User: The target is a DUF7673 domain-containing protein from Pseudomonas: MNIPTHQQLIIAAFLELEEVAYTHSNQGRRAREFLLSFHDNRKVDIFGFVSLDEKLQRCVMLLIESHINSPHCISLIFKSRLIELSNFEDM

The starting design is an 86-residue minibinder: SRHPIRPFTPEERAEFERLLERIDRLKRQAEEIDSPEAREALDAADLLAYIVRLVLAGRLAGYGENIRDALDEIEAFVERAQREQA

Predicted structure:
Amino acid sequence: MNIPTHQQLIIAAFLELEEVAYTHSNQGRRAREFLLSFHDNRKVDIFGFVSLDEKLQRCVMLLIESHINSPHCISLIFKSRLIELSNFEDM
Amino acid sequence: SRHPIRPFTPEERAEFERLLERIDRLKRQAEEIDSPEAREALDAADLLAYIVRLVLAGRLAGYGENIRDALDEIEAFVERAQREQA
């Protein structure tokens, strides 16, 4: 049995959150903090997820599920993107 | 979106195709390792190959450097898993 379209959803979820994470909005900050937790093991405030749009909430849930099932996958695949995002945060 | 998609040069396309070949070799290597780490590496390699195919199809803005960096990390992860099996 081949891997289902779940892979497509994971990639899309990361990229959707990444796009928002590069904004200076409240949603941008929440998305950025969540994504960077895969890179630097920071704690994430789960009450911040309530402020995200429903689509972004689904993206977060998909990435959490992916991480639980494969704890290194996101950080391996998206490492250089996460480093770039970390540099944006420091500005 | 921040980045519009543009057509690749033949050289860029060839590089992405070489990356797919590297990923295939890595998957074959990881398939021979009986460990949870090797299973994770296979999942990551499948995702990365899918990203490369989306980029080649013009459905995703492609960053060759990011793809190469990811592949280097997965290769290192597989190499560590292989050493632990030996």

Where do they meet?

Expert: The complexes are modelled, so every structure and binding outcome here is a prediction rather than a measurement. The binder's second and third helices cover a largely helical site. The target offers a hydrophobic patch of I11, L15, I77 and F78, bordered by polar Q7, Q8, K79, S80 and R81 and by a loop carrying S70, P71 and H72.

User: What do L47D and F77M do together?

Expert: Predicted binding is essentially unchanged, so the starting design remains the incumbent, the best so far and the basis for each new mutant. In helix 2, aspartate keeps leucine's contacts with target I11 and I77 and trades Q7 for C73. In helix 3, phenylalanine rests against target H72 and L76, whereas methionine only grazes L76. Neither original side chain seems essential.

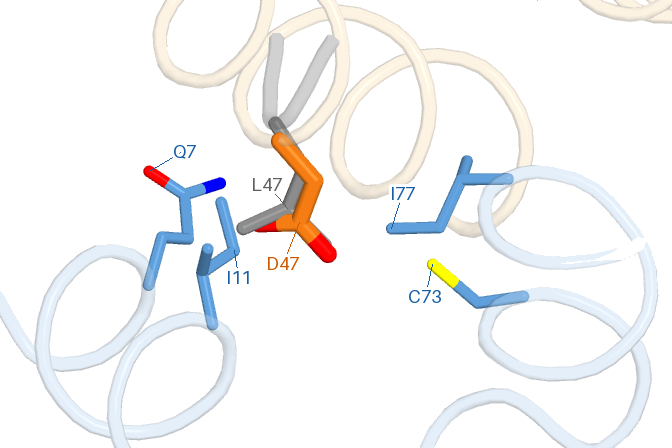
L47D beside target Q7, I11, C73 and I77, with the old side chain gray, the new one orange and target residues blue. Only one of the repeated predictions is pictured each time, with dashes for its possible hydrogen bonds; the discussion ignores those that don't recur across predictions.

User: How about E40D with I74Q?

Expert: Predicted binding is weaker. Binder E40, in helix 2, normally lies along the target loop and hydrogen-bonds to H72, while binder I74 only brushes target L76 and I77. The mutant cannot be placed reliably, so its contacts offer no explanation.

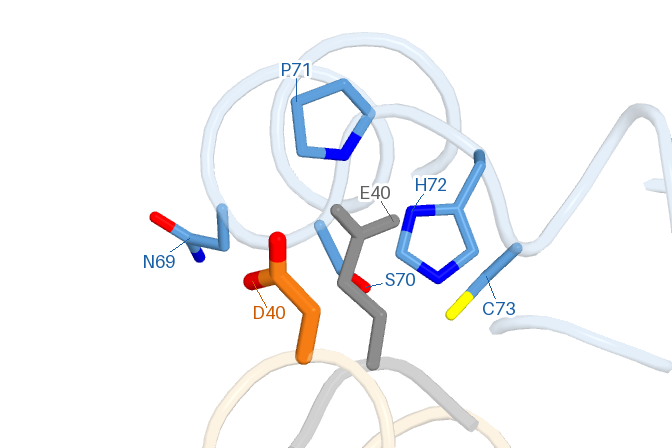
E40D by the target stretch from N69 to C73.

User: And D43E with A45L?

Expert: The modelled interface improves greatly, and this mutant becomes the incumbent. In helix 2, aspartate 43 hardly reaches target Q7 and S70, but glutamate, one carbon longer, hydrogen-bonds to S70. Position 45 has no steady target contact either way, though leucine might stabilize the binder itself. Elsewhere, binder Y63 gains a hydrogen bond to target E18, and binder E40 and N66 gain bonds to the target backbone, while binder Y50 loses its bond to target Q8. Neither mutation can be credited alone.

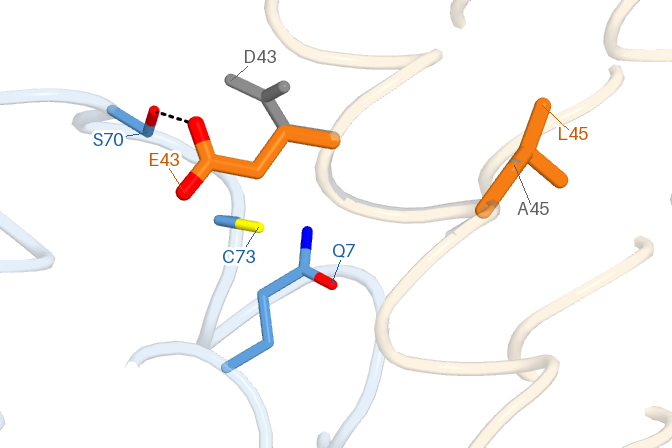
D43E and A45L with target Q7, S70 and C73.

User: What happens with L47I and I51P?

Expert: Predicted binding is much weaker. Isoleucine 47 preserves leucine's contacts with target Q7, I11 and I77. Binder I51 spans target I11 and F78, but proline reaches only I11. Proline also lacks the backbone hydrogen that helices rely on, so it may distort helix 2.

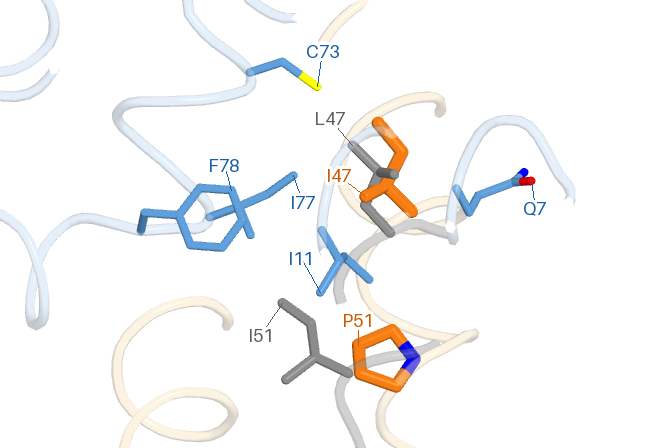
L47I and I51P facing target Q7, I11, I77 and F78.

User: What about E40N alone?

Expert: It is strongly disfavored by the calculation. Glutamate hydrogen-bonds to the side chain of target H72 and the backbone of H72 and C73, whereas asparagine merely skims the loop. This single mutation suggests that the loop needs glutamate's reach, its charge or both.

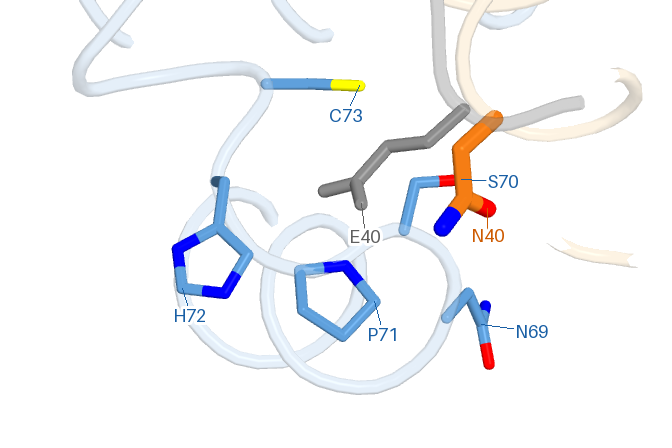
E40N alongside target S70, P71, H72 and C73.

User: How does G62F with E73W fare?

Expert: Predicted binding is sharply reduced. In the incumbent, the backbone of loop residue G62 hydrogen-bonds to target R81, and E73 in helix 3 forms a salt bridge with target K79. Tryptophan removes that charge and phenylalanine could strain the loop, but the mutant's placement is too uncertain to confirm either explanation.

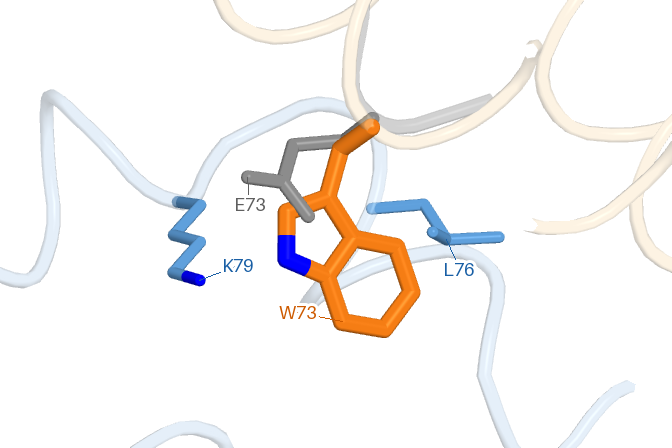
E73W near target L76 and K79, with the mutant laid onto the incumbent's pose.

User: What of Y50D with A70V?

Expert: The modelled interface deteriorates badly. Tyrosine 50 in helix 2 covers target Q8 and I11, which the short, charged aspartate scarcely touches. In helix 3, valine 70 adds target L76 to alanine's contact with I77, yet binder Y63 loses target L15, E18 and F78. Lost packing, crowding or both could be responsible.

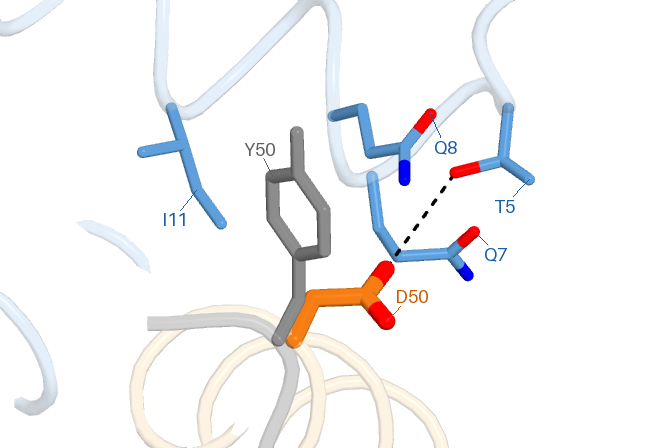
Y50D near target T5, Q7, Q8 and I11.

User: And A70V paired with E40Y?

Expert: This pair is predicted to diminish binding greatly. Tyrosine lies against target H72 and C73 but makes none of glutamate's hydrogen bonds, and valine contacts target L76 in place of I77. Aromatic bulk seems a poor substitute for those bonds, although valine may share the blame.

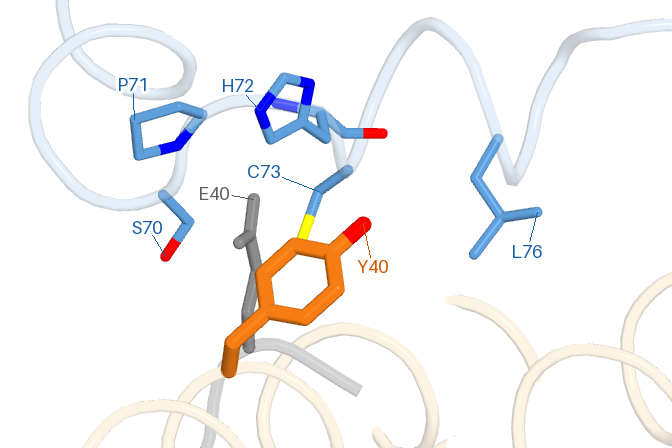
E40Y with target S70, P71, H72, C73 and L76.

User: What does D69N do?

Expert: Predicted binding is about the same, and the incumbent stays. Aspartate and asparagine both hydrogen-bond from helix 3 to target S80, so the negative charge appears unnecessary there.

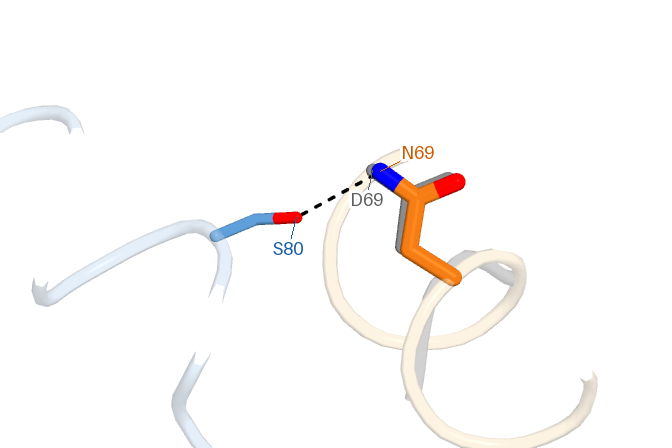
D69N next to target S80.

User: How about E40D with E43P?

Expert: Predicted binding is far weaker. Aspartate 40 gives up the bonds to target H72 and C73 for a backbone hydrogen bond with S70. Proline 43 touches target S70 without glutamate's hydrogen bond and may also bend helix 2. Both plausibly loosen the hold on the target loop.

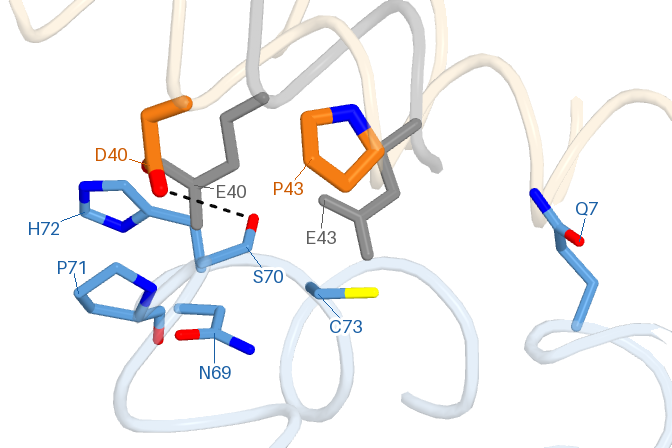
E40D and E43P with target Q7 and N69 through C73.

User: What follows from Y50V and R53V?

Expert: The calculation strongly disfavors them. Valine 50 retains target I11 but loses Q8, perhaps because it is too short. Position 53, also in helix 2, has no steady target contact before or after. Valine is a poor helix former, so adding two could also unsettle the binder.

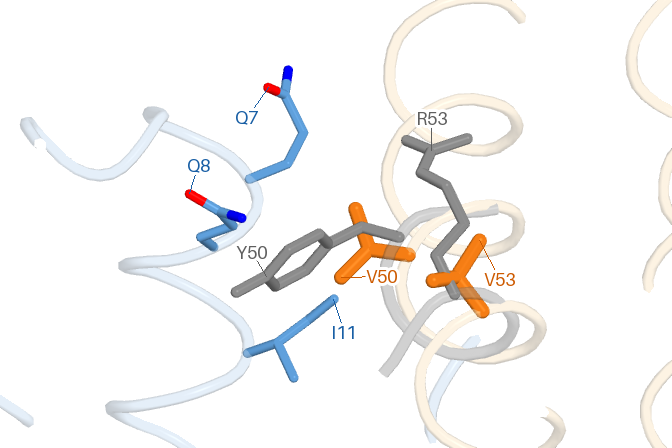
Y50V and R53V with target Q7, Q8 and I11.

User: And R2W with A70I?

Expert: Predicted binding is reduced. Binder loop position 2 has no lasting target contact in either the incumbent or the mutant. Isoleucine 70 reaches target L76 as well as alanine's partner I77, but binder I51 loses target F78 and binder G62 its bond to target R81. Extra bulk at 70 may nudge the binder out of position.

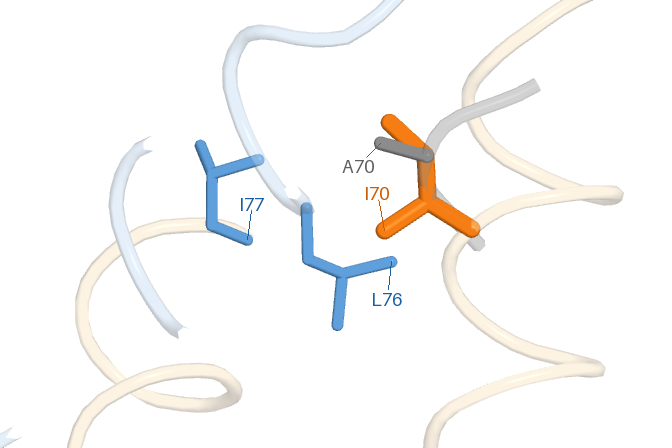
A70I opposite target L76 and I77.

User: What about E40D with L60I?

Expert: The modelled interface deteriorates. In the binder's loop, either side chain at 60 rests on target L15. Aspartate 40 bonds to target S70 instead of H72 and C73, making it the likelier cause. Since it keeps glutamate's charge, length seems to matter.

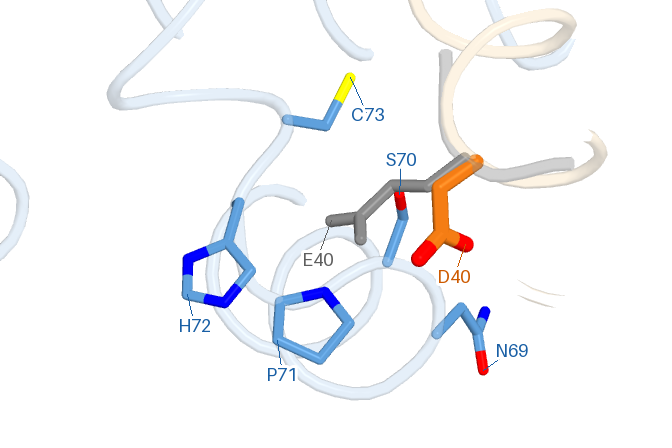
E40D beside target N69, S70, P71, H72 and C73.

User: How do E43L and I51L compare?

Expert: They leave predicted binding roughly unchanged and are not carried forward. Leucine 43 exchanges the hydrogen bond to target S70 for packing against Q7 and C73, which may compensate. Leucine 51 meets target I11 and F78 just as isoleucine does, consistent with their similar size and hydrophobicity.

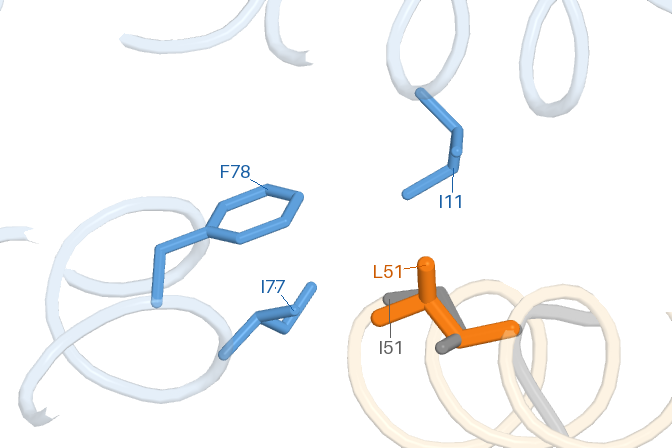
I51L facing target I11, I77 and F78.

User: What happens with E43Q and Y63D?

Expert: Predicted binding is greatly reduced, and the mutant has no dependable placement. In the incumbent, Y63 in helix 3 lies against target L15, F78 and R81 and hydrogen-bonds to E18. Aspartate would remove the ring and bring a negative charge near that glutamate. This seems more damaging than glutamine 43, which could in principle still bond to target S70.

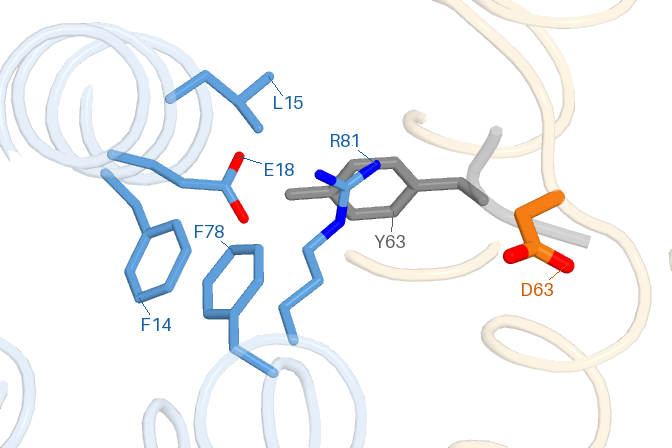
Y63D among target F14, L15, E18, F78 and R81.

User: And Y50I alone?

Expert: Predicted binding is stronger, making this mutant the incumbent. Isoleucine keeps tyrosine's contacts with target Q8 and I11 and adds Q7, while binder L47 picks up target I10. A compact hydrophobic side chain with enough reach apparently fits this target helix better than the ring does.

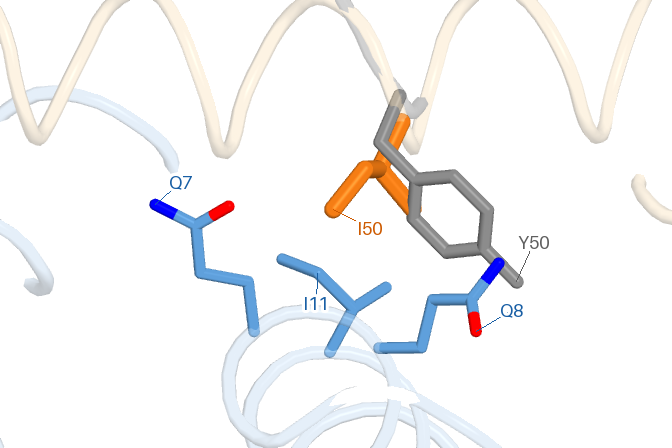
Y50I against target Q7, Q8 and I11.

User: What about L47G with D69N?

Expert: The pair is predicted to boost binding, and the mutant becomes the incumbent. Leucine 47 contacts target Q7, I10, I11, C73 and I77, whereas glycine makes only glancing contact. Asparagine 69 keeps the bond to target S80. Binder E43 gains a backbone hydrogen bond to target Q7 and binder A44 meets target L76, though some packing is lost elsewhere. D69N alone is neutral in an earlier incumbent, which points toward glycine, perhaps through letting helix 2 settle differently, but L47G is never tested alone.

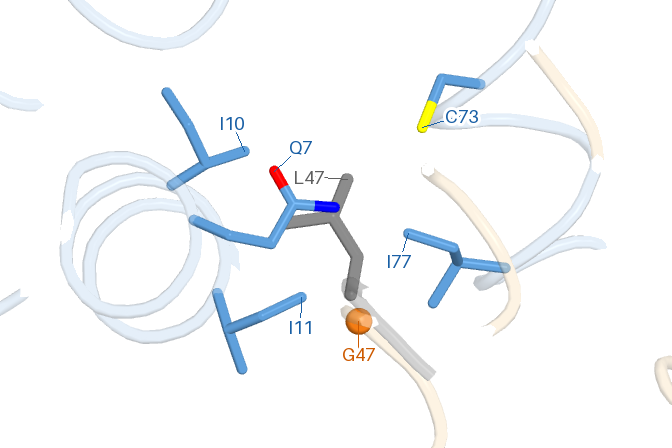
L47G with target Q7, I10, I11, C73 and I77.

User: Which design is best overall?

Expert: That last mutant, with far stronger predicted binding than the start. It carries D43E, A45L, L47G, Y50I and D69N: SRHPIRPFTPEERAEFERLLERIDRLKRQAEEIDSPEAREALEALDGLAIIVRLVLAGRLAGYGENIRNALDEIEAFVERAQREQA

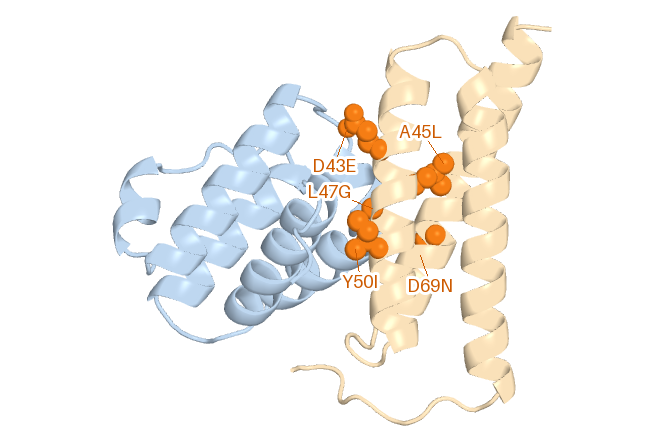
The final complex, with the target pale blue, the binder pale orange and side chains that differ from the start as orange spheres.

User: So what does this target want from a binder?

Expert: The predictions favor glutamate at binder position 40, hydrogen-bonding to target H72 and C73. They favor isoleucine at 50 against target Q7, Q8 and I11, and isoleucine or leucine at 51 against target I11 and F78. Tyrosine at 63 appears to suit the hydrophobic patch while bonding to target E18. Around these, binder G62, N66 and N69 supply hydrogen bonds near target S80 and R81, and binder E73 pairs with target K79.

Glutamate at binder position 43 is favored together with leucine at 45, though leucine at 43 is tolerated alongside I51L. Position 47 needs no large side chain, and 69 needs no charge. The calculation disfavors shorter or aromatic replacements at 40, proline in helix 2, aspartate or valine at 50, aspartate at 63, and added bulk at 62, 70 or 73. Apart from E40N, those warnings come from paired mutations, so the blame on any one position is tentative.